The target is phosphinothricin acetyltransferase YwnH.

Target sequence: MPARTRQLASPAIPSSPTPQPQIRLARRADLPAIVDLFNATIPGRTATAQLEPFTVEERVPWFEASTPHERPLWVAEDPAGEVVAWVGLSDFYIRAAYKPTAQVSIYLRDDQRGAGLGGRLLDHVIAEAPKAGVHALIGLVFAHNAPSLRLFESRGFERWGHMPRVANMDGVWRDLVHVGRHVS

Starting binder: SQMDTLFRLFKTYLEENGGDKSLEELAYELLDLLARTMDGPAYSMLTPEEKDEIVEELVRRKRA

Modelled complex:
């Protein structure tokens, strides 16, 4: 049996940082892990309107559309070197007047939720977006995705729009919320 | 620019999917692929007129 009643003393310990996932720009080699993180959310019918998993090949154009200087894509890599989350900027609309507005997408492995990583990723995007020429960030979040709405709202995003009953997922109508904030 | 990114994607698409199809056909195929595989409304909400304009520009750049 494992040790069942051992309790460590509670000394006045100097604060030690817990190893945290490190945020870096994505590389092409990360794409399989990025796609796995996205696909893992599909069965829950909560995070994305995509109903069937993507192949890695299908997401190559999406990856190649990202650029470090205008539409960056970042991953969070844990101390073991595994990609456990990603966050990226993409075009909101492709017309030139919308270029200073980017959509933000953020995905975490299930076991990373509730530990502050989502907030760290969003803080990173908010700090970096102006450098990428972005004035406004928009998240497209289903109204029933309460954790995602709370995350965005905790970082100063506001509900800029609500589109009732615009997505049908397995016969269930869902509302789409646009959460947004200015970053410059 | 967004069109510069699209043209870069188009050139890659042509290298991987060339053959007997016209440039116009391949450009429309690229836009359909992007509508299915990109996040958000940027490509999935293009009107037919917007698609035609983009295809014309992609083909013009390729032939220039």
């Amino acid at each position: 049996m494992p040790a069942r009643t051992r309790q460590l003393a509670s000394p006045a310990i100097p604060s030690s940082p817990t190893p945290q996932p490190q945020i870096r720009l994505a590389r092409r080699a990360d794409l399989p892990a990025i796609v796995d993180l996205f696909n893992a959310t599909i069965p829950g019918r909560t995070a994305t309107a995509q109903l069937e998993p993507f192949t890695v090949e299908e997401r190559v154009p999406w990856f190649e559309a990202s650029t470090p200087h205008e539409r960056p894509l970042w991953v969070a890599e844990d101390p073991a070197g595994e990609v456990v989350a990603w966050v990226g900027l993409s075009d909101f609309y492709i017309r030139a007047a919308y270029k200073p507005t980017a959509q933000v997408s953020i995905y975490l492995r299930d076991d990373q939720r509730g530990a502050g990583l989502g907030g760290r990723l969003l803080d990173h995007v908010i700090a970096e977006a102006p450098k990428a020429g972005v004035h406004a960030l928009i998240g497209l979040v289903f109204a029933h995705n309460a954790p995602s709405l709370r995350l965005f709202e905790s970082r100063g995003f506001e509900r800029w729009g609500h589109m009732p009953r615009v997505a049908n997922m397995d016969g269930v109508w869902r509302d789409l919320v646009h959460v947004g904030r200015h970053v410059s | 620019s967004q069109m510069d990114t699209l043209f870069r994607l188009f050139k890659t698409y042509l290298e991987e999917n060339g053959g007997d199809k016209s440039l116009e056909e391949l450009a429309y195929e690229l836009l359909d692929l992007l509508a299915r595989t990109m996040d958000g409304p940027a490509y999935s909400m293009l009107t037919p007129e917007e698609k035609d304009e983009i295809v014309e520009e992609l083909v013009r750049r390729k032939r220039a």

All structures and outcomes here are computed predictions, and none has been checked by experiment.

## Step 1: positions 17 and 50

With p.Asn17His and p.Glu50Arg, predicted binding moves upward, and this variant becomes the working design. Position 17, in the binder's first helix, makes no lasting target contact before or after. In the third helix, Glu50 forms a salt bridge with target Arg95; Arg50 instead rests against that like-charged residue and hydrogen-bonds to the backbone of target Ile94.

Binder Gln2 also gains a hydrogen bond to the backbone of target Arg95, and binder Ala42 shifts its packing from target Tyr93 to Ile94. The new backbone bonds may outweigh the charge repulsion, though neither swap is isolated.

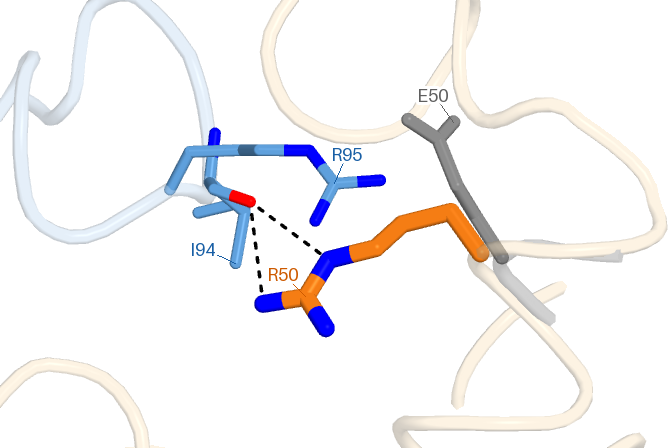
The p.Glu50Arg swap beside target Ile94 and Arg95, with the old side chain gray, the new one orange and target residues blue. Throughout, dashed lines are the polar contacts of just the one model drawn; the description keeps to bonds found in a majority of the models.

## Step 2: positions 2 and 42

As for p.Gln2Lys with p.Ala42Val, the binder is predicted to bind far worse, with no reliable placement on the target. In the working design, Gln2 hydrogen-bonds to the backbone of target Tyr93 and Arg95. Ala42, in a binder loop, nestles against target Asp91 and Ile94 and bonds backbone to backbone with Phe92. Lysine cannot accept hydrogen bonds as glutamine does, and branched valine may crowd the backbone pairing.

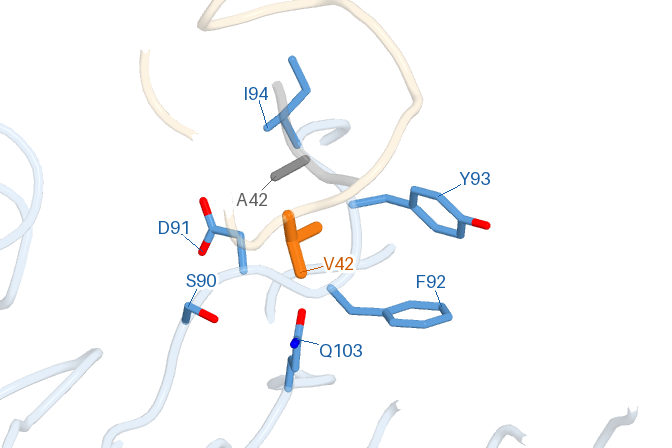
The p.Ala42Val swap with target Asp91, Phe92, Tyr93 and Ile94.

## Step 3: positions 5 and 41

Binding-wise, the p.Thr5Ile and p.Pro41Ser variant is severely impaired in the prediction, and its position is uncertain. Binder Thr5 lies against target Ala65, and binder Pro41 against target Phe92 and Tyr93. Serine gives up the rigid, nonpolar ring that suits these aromatics, while isoleucine adds bulk. Either could be responsible.

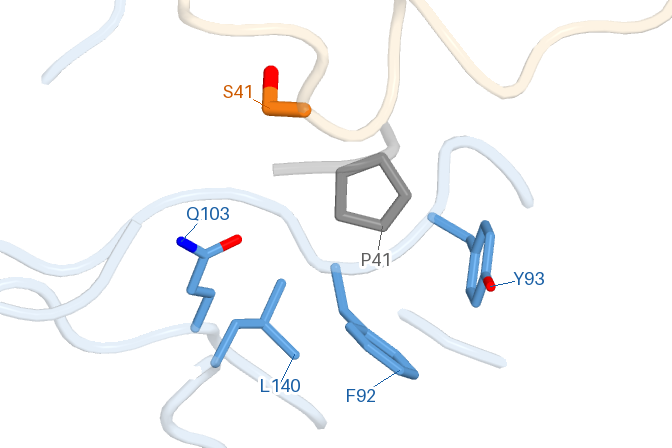
The p.Pro41Ser swap, overlaid on the earlier pose, with target Phe92 and Tyr93.

## Step 4: positions 1 and 43

Once p.Ser1Asp and p.Tyr43Phe are introduced, binding is expected to decrease relative to the working design. Binder residue 1 only grazes target Glu70 and Lys99 in either form, and both rings at binder position 43 lean on target Ile94. The contacts do not explain the decline.

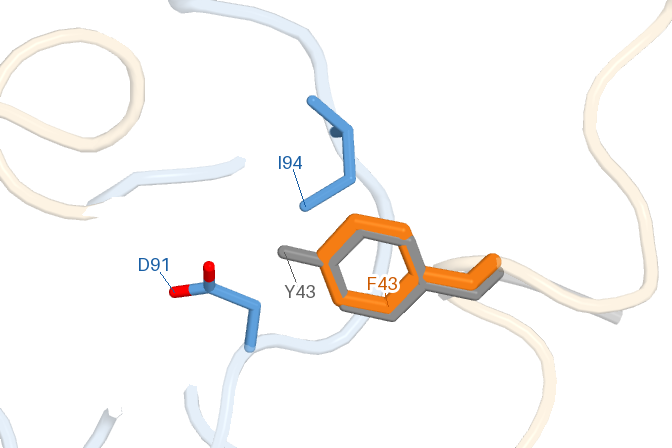
The p.Tyr43Phe swap with target Asp91 and Ile94.

## Step 5: positions 33 and 53

Predicted binding after p.Leu33Asp and p.Glu53Leu is much worse than that of the working design, and no dependable complex emerges. Leu33, in the binder's second helix, brushes target Pro61; aspartate would bring negative charge to a target helix that already carries Glu58. Leucine at binder position 53 cannot keep the glutamate's salt bridge with target Arg95.

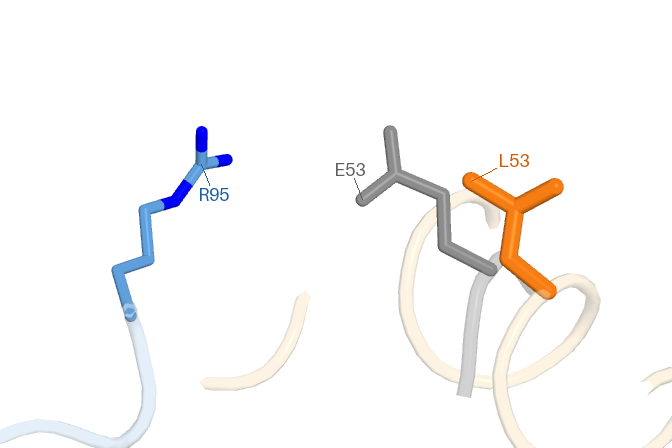
The p.Glu53Leu swap with target Arg95.

## Step 6: positions 12 and 42

Given p.Thr12Lys and p.Ala42Leu, the variant is expected to fall far short of the working design, with no settled binding mode. Binder Thr12 has only slight contact with target Glu64, and the prospect of a charge pair there does not rescue the variant. As in step 2, a larger side chain replaces binder Ala42, suggesting little room beside the backbone of target Phe92.

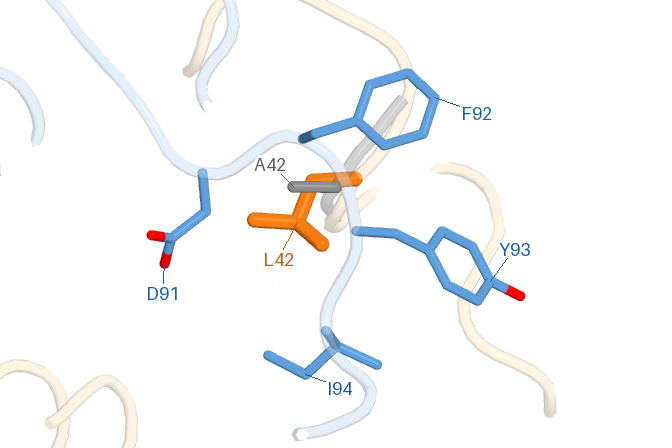
The p.Ala42Leu swap with target Asp91, Phe92, Tyr93 and Ile94.

## Step 7: positions 13 and 33

For p.Tyr13Trp with p.Leu33His, the predicted direction of binding is upward, and both swaps join the working design. Neither aromatic at binder position 13 keeps contact with the target. Where binder Leu33 only skims target Pro61, His33 sits against Pro61 and Glu58 and hydrogen-bonds to the Glu58 backbone. A compact ring with a hydrogen-bond donor seems to suit this spot, although Trp13 could contribute through the binder's fold.

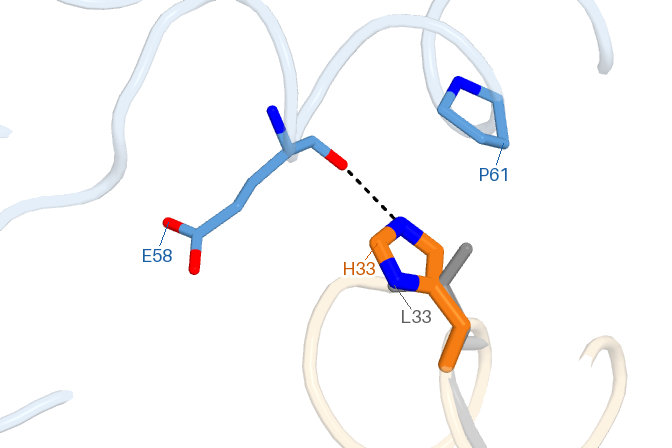
The p.Leu33His swap with target Glu58 and Pro61.

## Step 8: positions 38 and 54

With p.Met38Tyr and p.Ile54Leu, the binder ends up binding better in the prediction, and both swaps carry forward. In the binder's loop, Met38 contacts only target Trp62. Tyr38 keeps that contact, reaches target Ser90 and Asp91, and hydrogen-bonds to the Asp91 backbone, using both its ring and its hydroxyl.

Binder Leu54 settles against target Ile94, which isoleucine hardly reaches. The gain comes even though binder Glu53 loses its salt bridge with target Arg95, so that bridge appears dispensable.

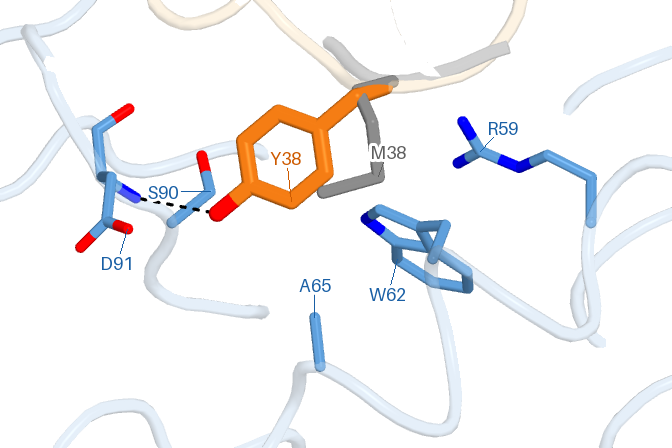
The p.Met38Tyr swap with target Trp62, Ser90 and Asp91.

## Step 9: positions 53 and 54

The p.Glu53Lys and p.Leu54Phe variant is greatly impaired in modelled binding and cannot be placed with confidence. Binder Glu53 now only grazes target Arg95, but lysine would add positive charge near both that residue and binder Arg50. Phenylalanine may also be too large for the space Leu54 fills beside target Ile94.

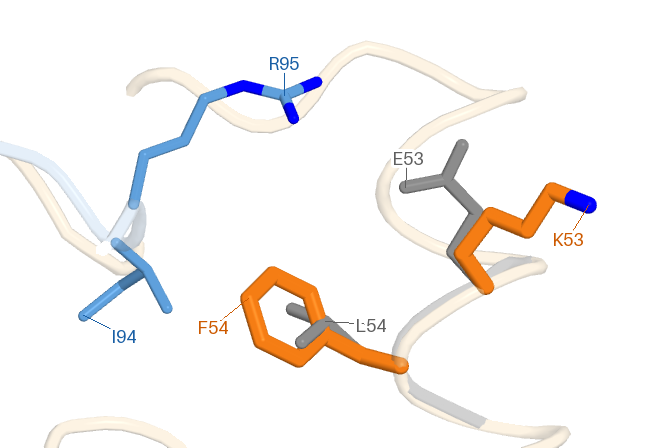
The p.Leu54Phe and p.Glu53Lys swaps, overlaid on the earlier pose, with target Ile94 and Arg95.

## Step 10: positions 2 and 38

Once p.Gln2Met and p.Tyr38Arg are made, expected binding drops sharply, leaving no trustworthy arrangement. Binder Gln2 lies against target Asp91 and Lys99 while bonding to the backbone of Tyr93 and Arg95. Methionine has similar reach but no amide for those bonds. Arginine replaces the binder ring that spans target Trp62, Ser90 and Asp91, so both swaps probably disturb useful contacts.

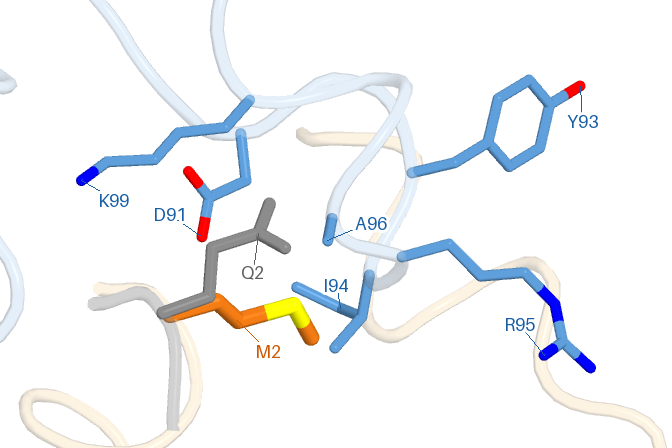
The p.Gln2Met swap, overlaid on the earlier pose, with target Asp91, Tyr93, Arg95 and Lys99.

## Step 11: positions 2 and 50

Computed binding after p.Gln2Val and p.Arg50Trp is far below that of the working design, and the binder's location is unresolved. Valine offers neither the length nor the polarity of Gln2. Rigid tryptophan may be unable to reach the backbone of target Ile94 as flexible Arg50 does. Removing the like charge beside target Arg95 is evidently not enough to compensate.

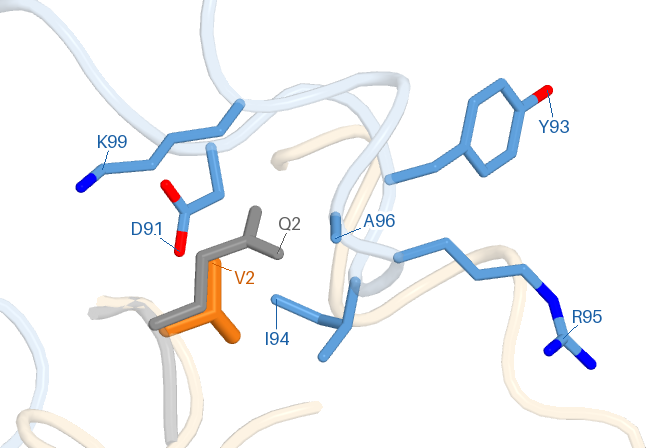
The p.Gln2Val swap, overlaid on the earlier pose, with target Asp91, Tyr93, Arg95 and Lys99.

## Step 12: positions 34 and 53

Given p.Leu34Ile and p.Glu53Leu, the variant is expected to trail the working design by a wide margin, without a convincing docking position. Binder Leu34 rests on target Pro61, and isoleucine's branching near the backbone could upset that fit or the helix. Leu53 recurs from step 5, but the glutamate it replaces now scarcely meets target Arg95. The contacts do little to explain so large a loss.

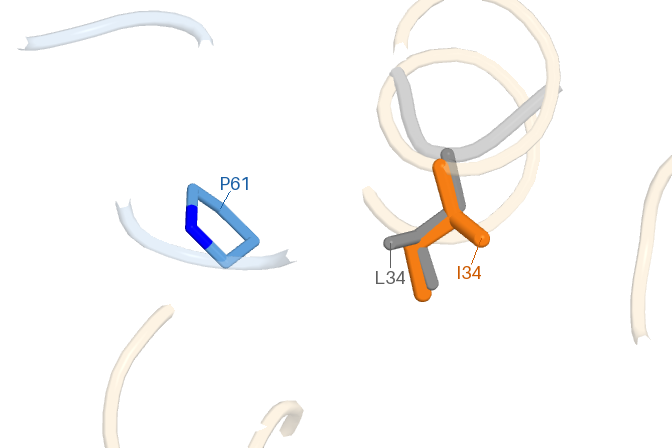
The p.Leu34Ile swap, overlaid on the earlier pose, with target Pro61.

## Step 13: positions 38 and 43

For p.Tyr38Met with p.Tyr43Phe, predicted binding heads downward. Binder Met38 retains target Trp62 but gives up Ser90 and Asp91, including the backbone hydrogen bond. Binder Phe43 still meets target Ile94. Elsewhere, binder Glu16 approaches the like-charged target Glu57, and binder Glu53 regains its salt bridge with target Arg95. The lost Tyr38 contacts are a plausible cause, but Phe43 also accompanies the decline in step 4.

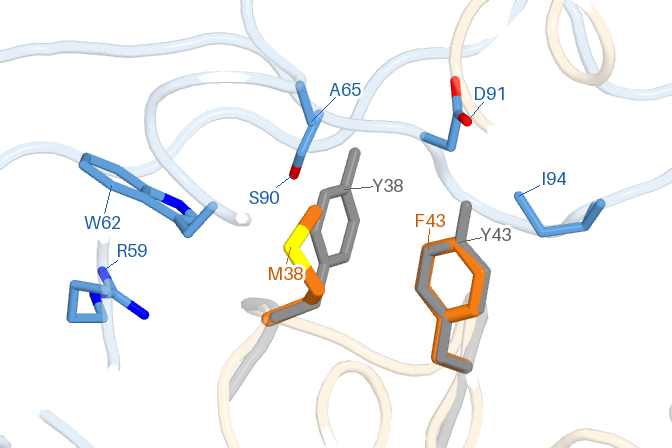
The p.Tyr38Met and p.Tyr43Phe swaps with target Trp62, Ser90, Asp91 and Ile94.

## Step 14: positions 37 and 42

As for p.Thr37Lys with p.Ala42Tyr, the binder is predicted to bind much worse, and its placement becomes unreliable. Binder Thr37 tucks against target Phe54 and Glu58, and its backbone hydrogen-bonds to Arg59. A long lysine may not fit there, and would bring positive charge near that arginine. Tyrosine, like valine and leucine before it, probably overfills binder position 42.

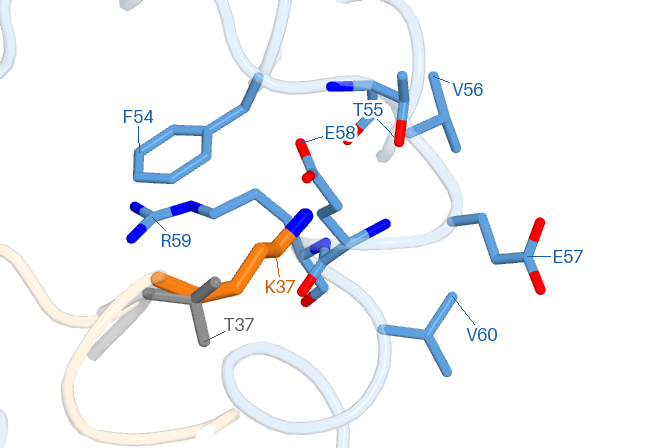
The p.Thr37Lys swap, overlaid on the earlier pose, with target Phe54, Glu58 and Arg59.

## Step 15: positions 2 and 33

The p.Gln2Arg and p.His33Tyr variant is heavily impaired in predicted binding, with no well-defined complex. Arginine replaces the binder's neutral amide with a positive group near target Arg95 and Lys99. Tyrosine is longer than binder His33 and may miss its hydrogen bond to the backbone of target Glu58. Every replacement of Gln2 accompanies a large loss, though always alongside another swap.

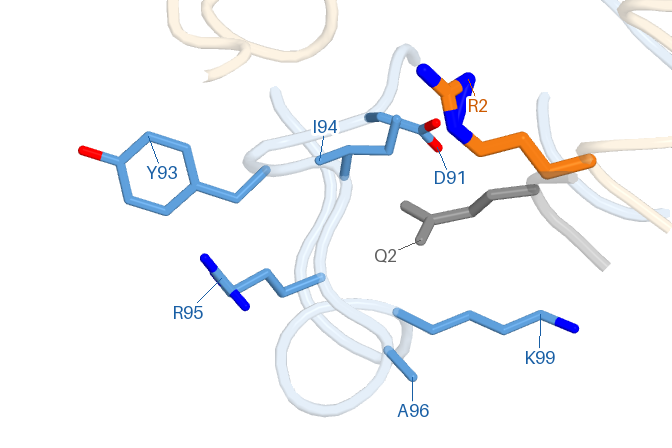
The p.Gln2Arg swap with target Asp91, Tyr93, Arg95 and Lys99.

## Step 16: positions 36 and 53

Once p.Arg36Tyr and p.Glu53Trp are in place, binding is expected to fall steeply, and the modelled placement is doubtful. Binder Arg36 just brushes target Gln50 and Phe54, and binder Glu53 is similarly marginal at target Arg95. These light contacts do not account for the result. Trading charged helix residues for aromatics might instead affect the binder's own fold.

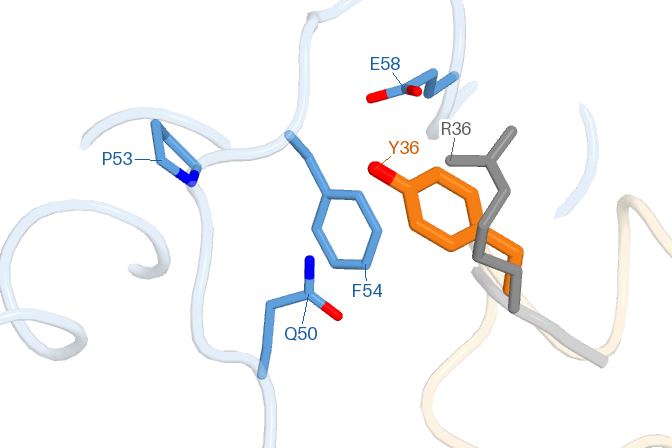
The p.Arg36Tyr swap, overlaid on the earlier pose, with target Gln50 and Phe54.

## Step 17: positions 38 and 43

Predicted binding after p.Tyr38Phe and p.Tyr43Arg is far worse than that of the working design, with no credible bound arrangement. Phenylalanine keeps the ring of binder Tyr38 but lacks a hydroxyl to bond with the backbone of target Asp91. Arginine puts a charged side chain where binder Tyr43 covers nonpolar target Ile94. Met38 lacks the hydroxyl too and still docks, so Arg43 may be the more disruptive swap.

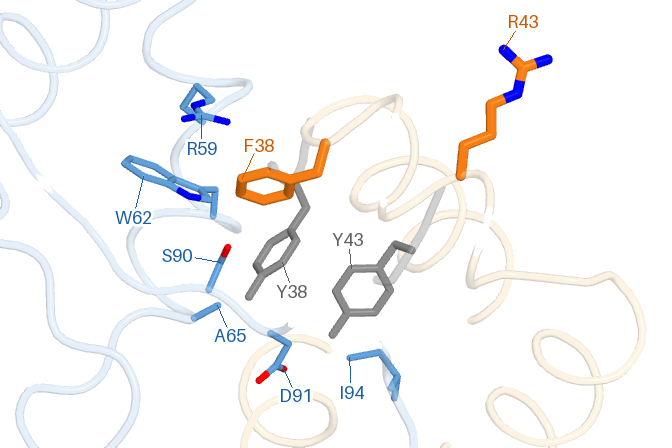
The p.Tyr38Phe and p.Tyr43Arg swaps, overlaid on the earlier pose, with target Trp62, Asp91 and Ile94.

## What the target favors

The best design is the working design from step 8, carrying p.Tyr13Trp, p.Asn17His, p.Leu33His, p.Met38Tyr, p.Glu50Arg and p.Ile54Leu. It is predicted to bind far better than the starting binder, with a confidently modelled interface.

Final binder: SQMDTLFRLFKTWLEEHGGDKSLEELAYELLDHLARTYDGPAYSMLTPERKDELVEELVRRKRA

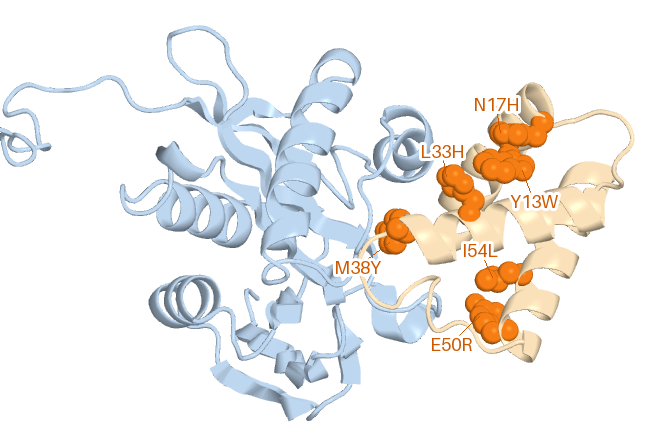
The final complex, with the target pale blue, the binder pale orange and the side chains that differ from the start as orange spheres.

The predictions favor polar side chains that reach the target's backbone: binder Gln2 to Tyr93 and Arg95, His33 to Glu58, Tyr38 to Asp91, and Arg50 to Ile94. Close packing supports these bonds. Binder Ala42 stays small beside target Phe92, Pro41 meets the target's aromatic Phe92 and Tyr93, and Tyr43 and Leu54 cover target Ile94.

Along the target's helical face, the modelled interface uses compact Thr37 against Phe54 and Glu58, Leu34 against Pro61, and acidic Asp39 to pair with Arg59 and hydrogen-bond to Trp62. The binder's Thr5, Arg8 and Leu9 engage target Glu64 and Ala65.

Because every swap comes paired with another, rules for single positions remain inferences. The predictions argue against enlarging binder Ala42, replacing Gln2, or giving up the tyrosines at 38 and 43. They also favor keeping Glu53, for reasons its contacts leave unclear, while restoring its salt bridge does not by itself ensure better predicted binding.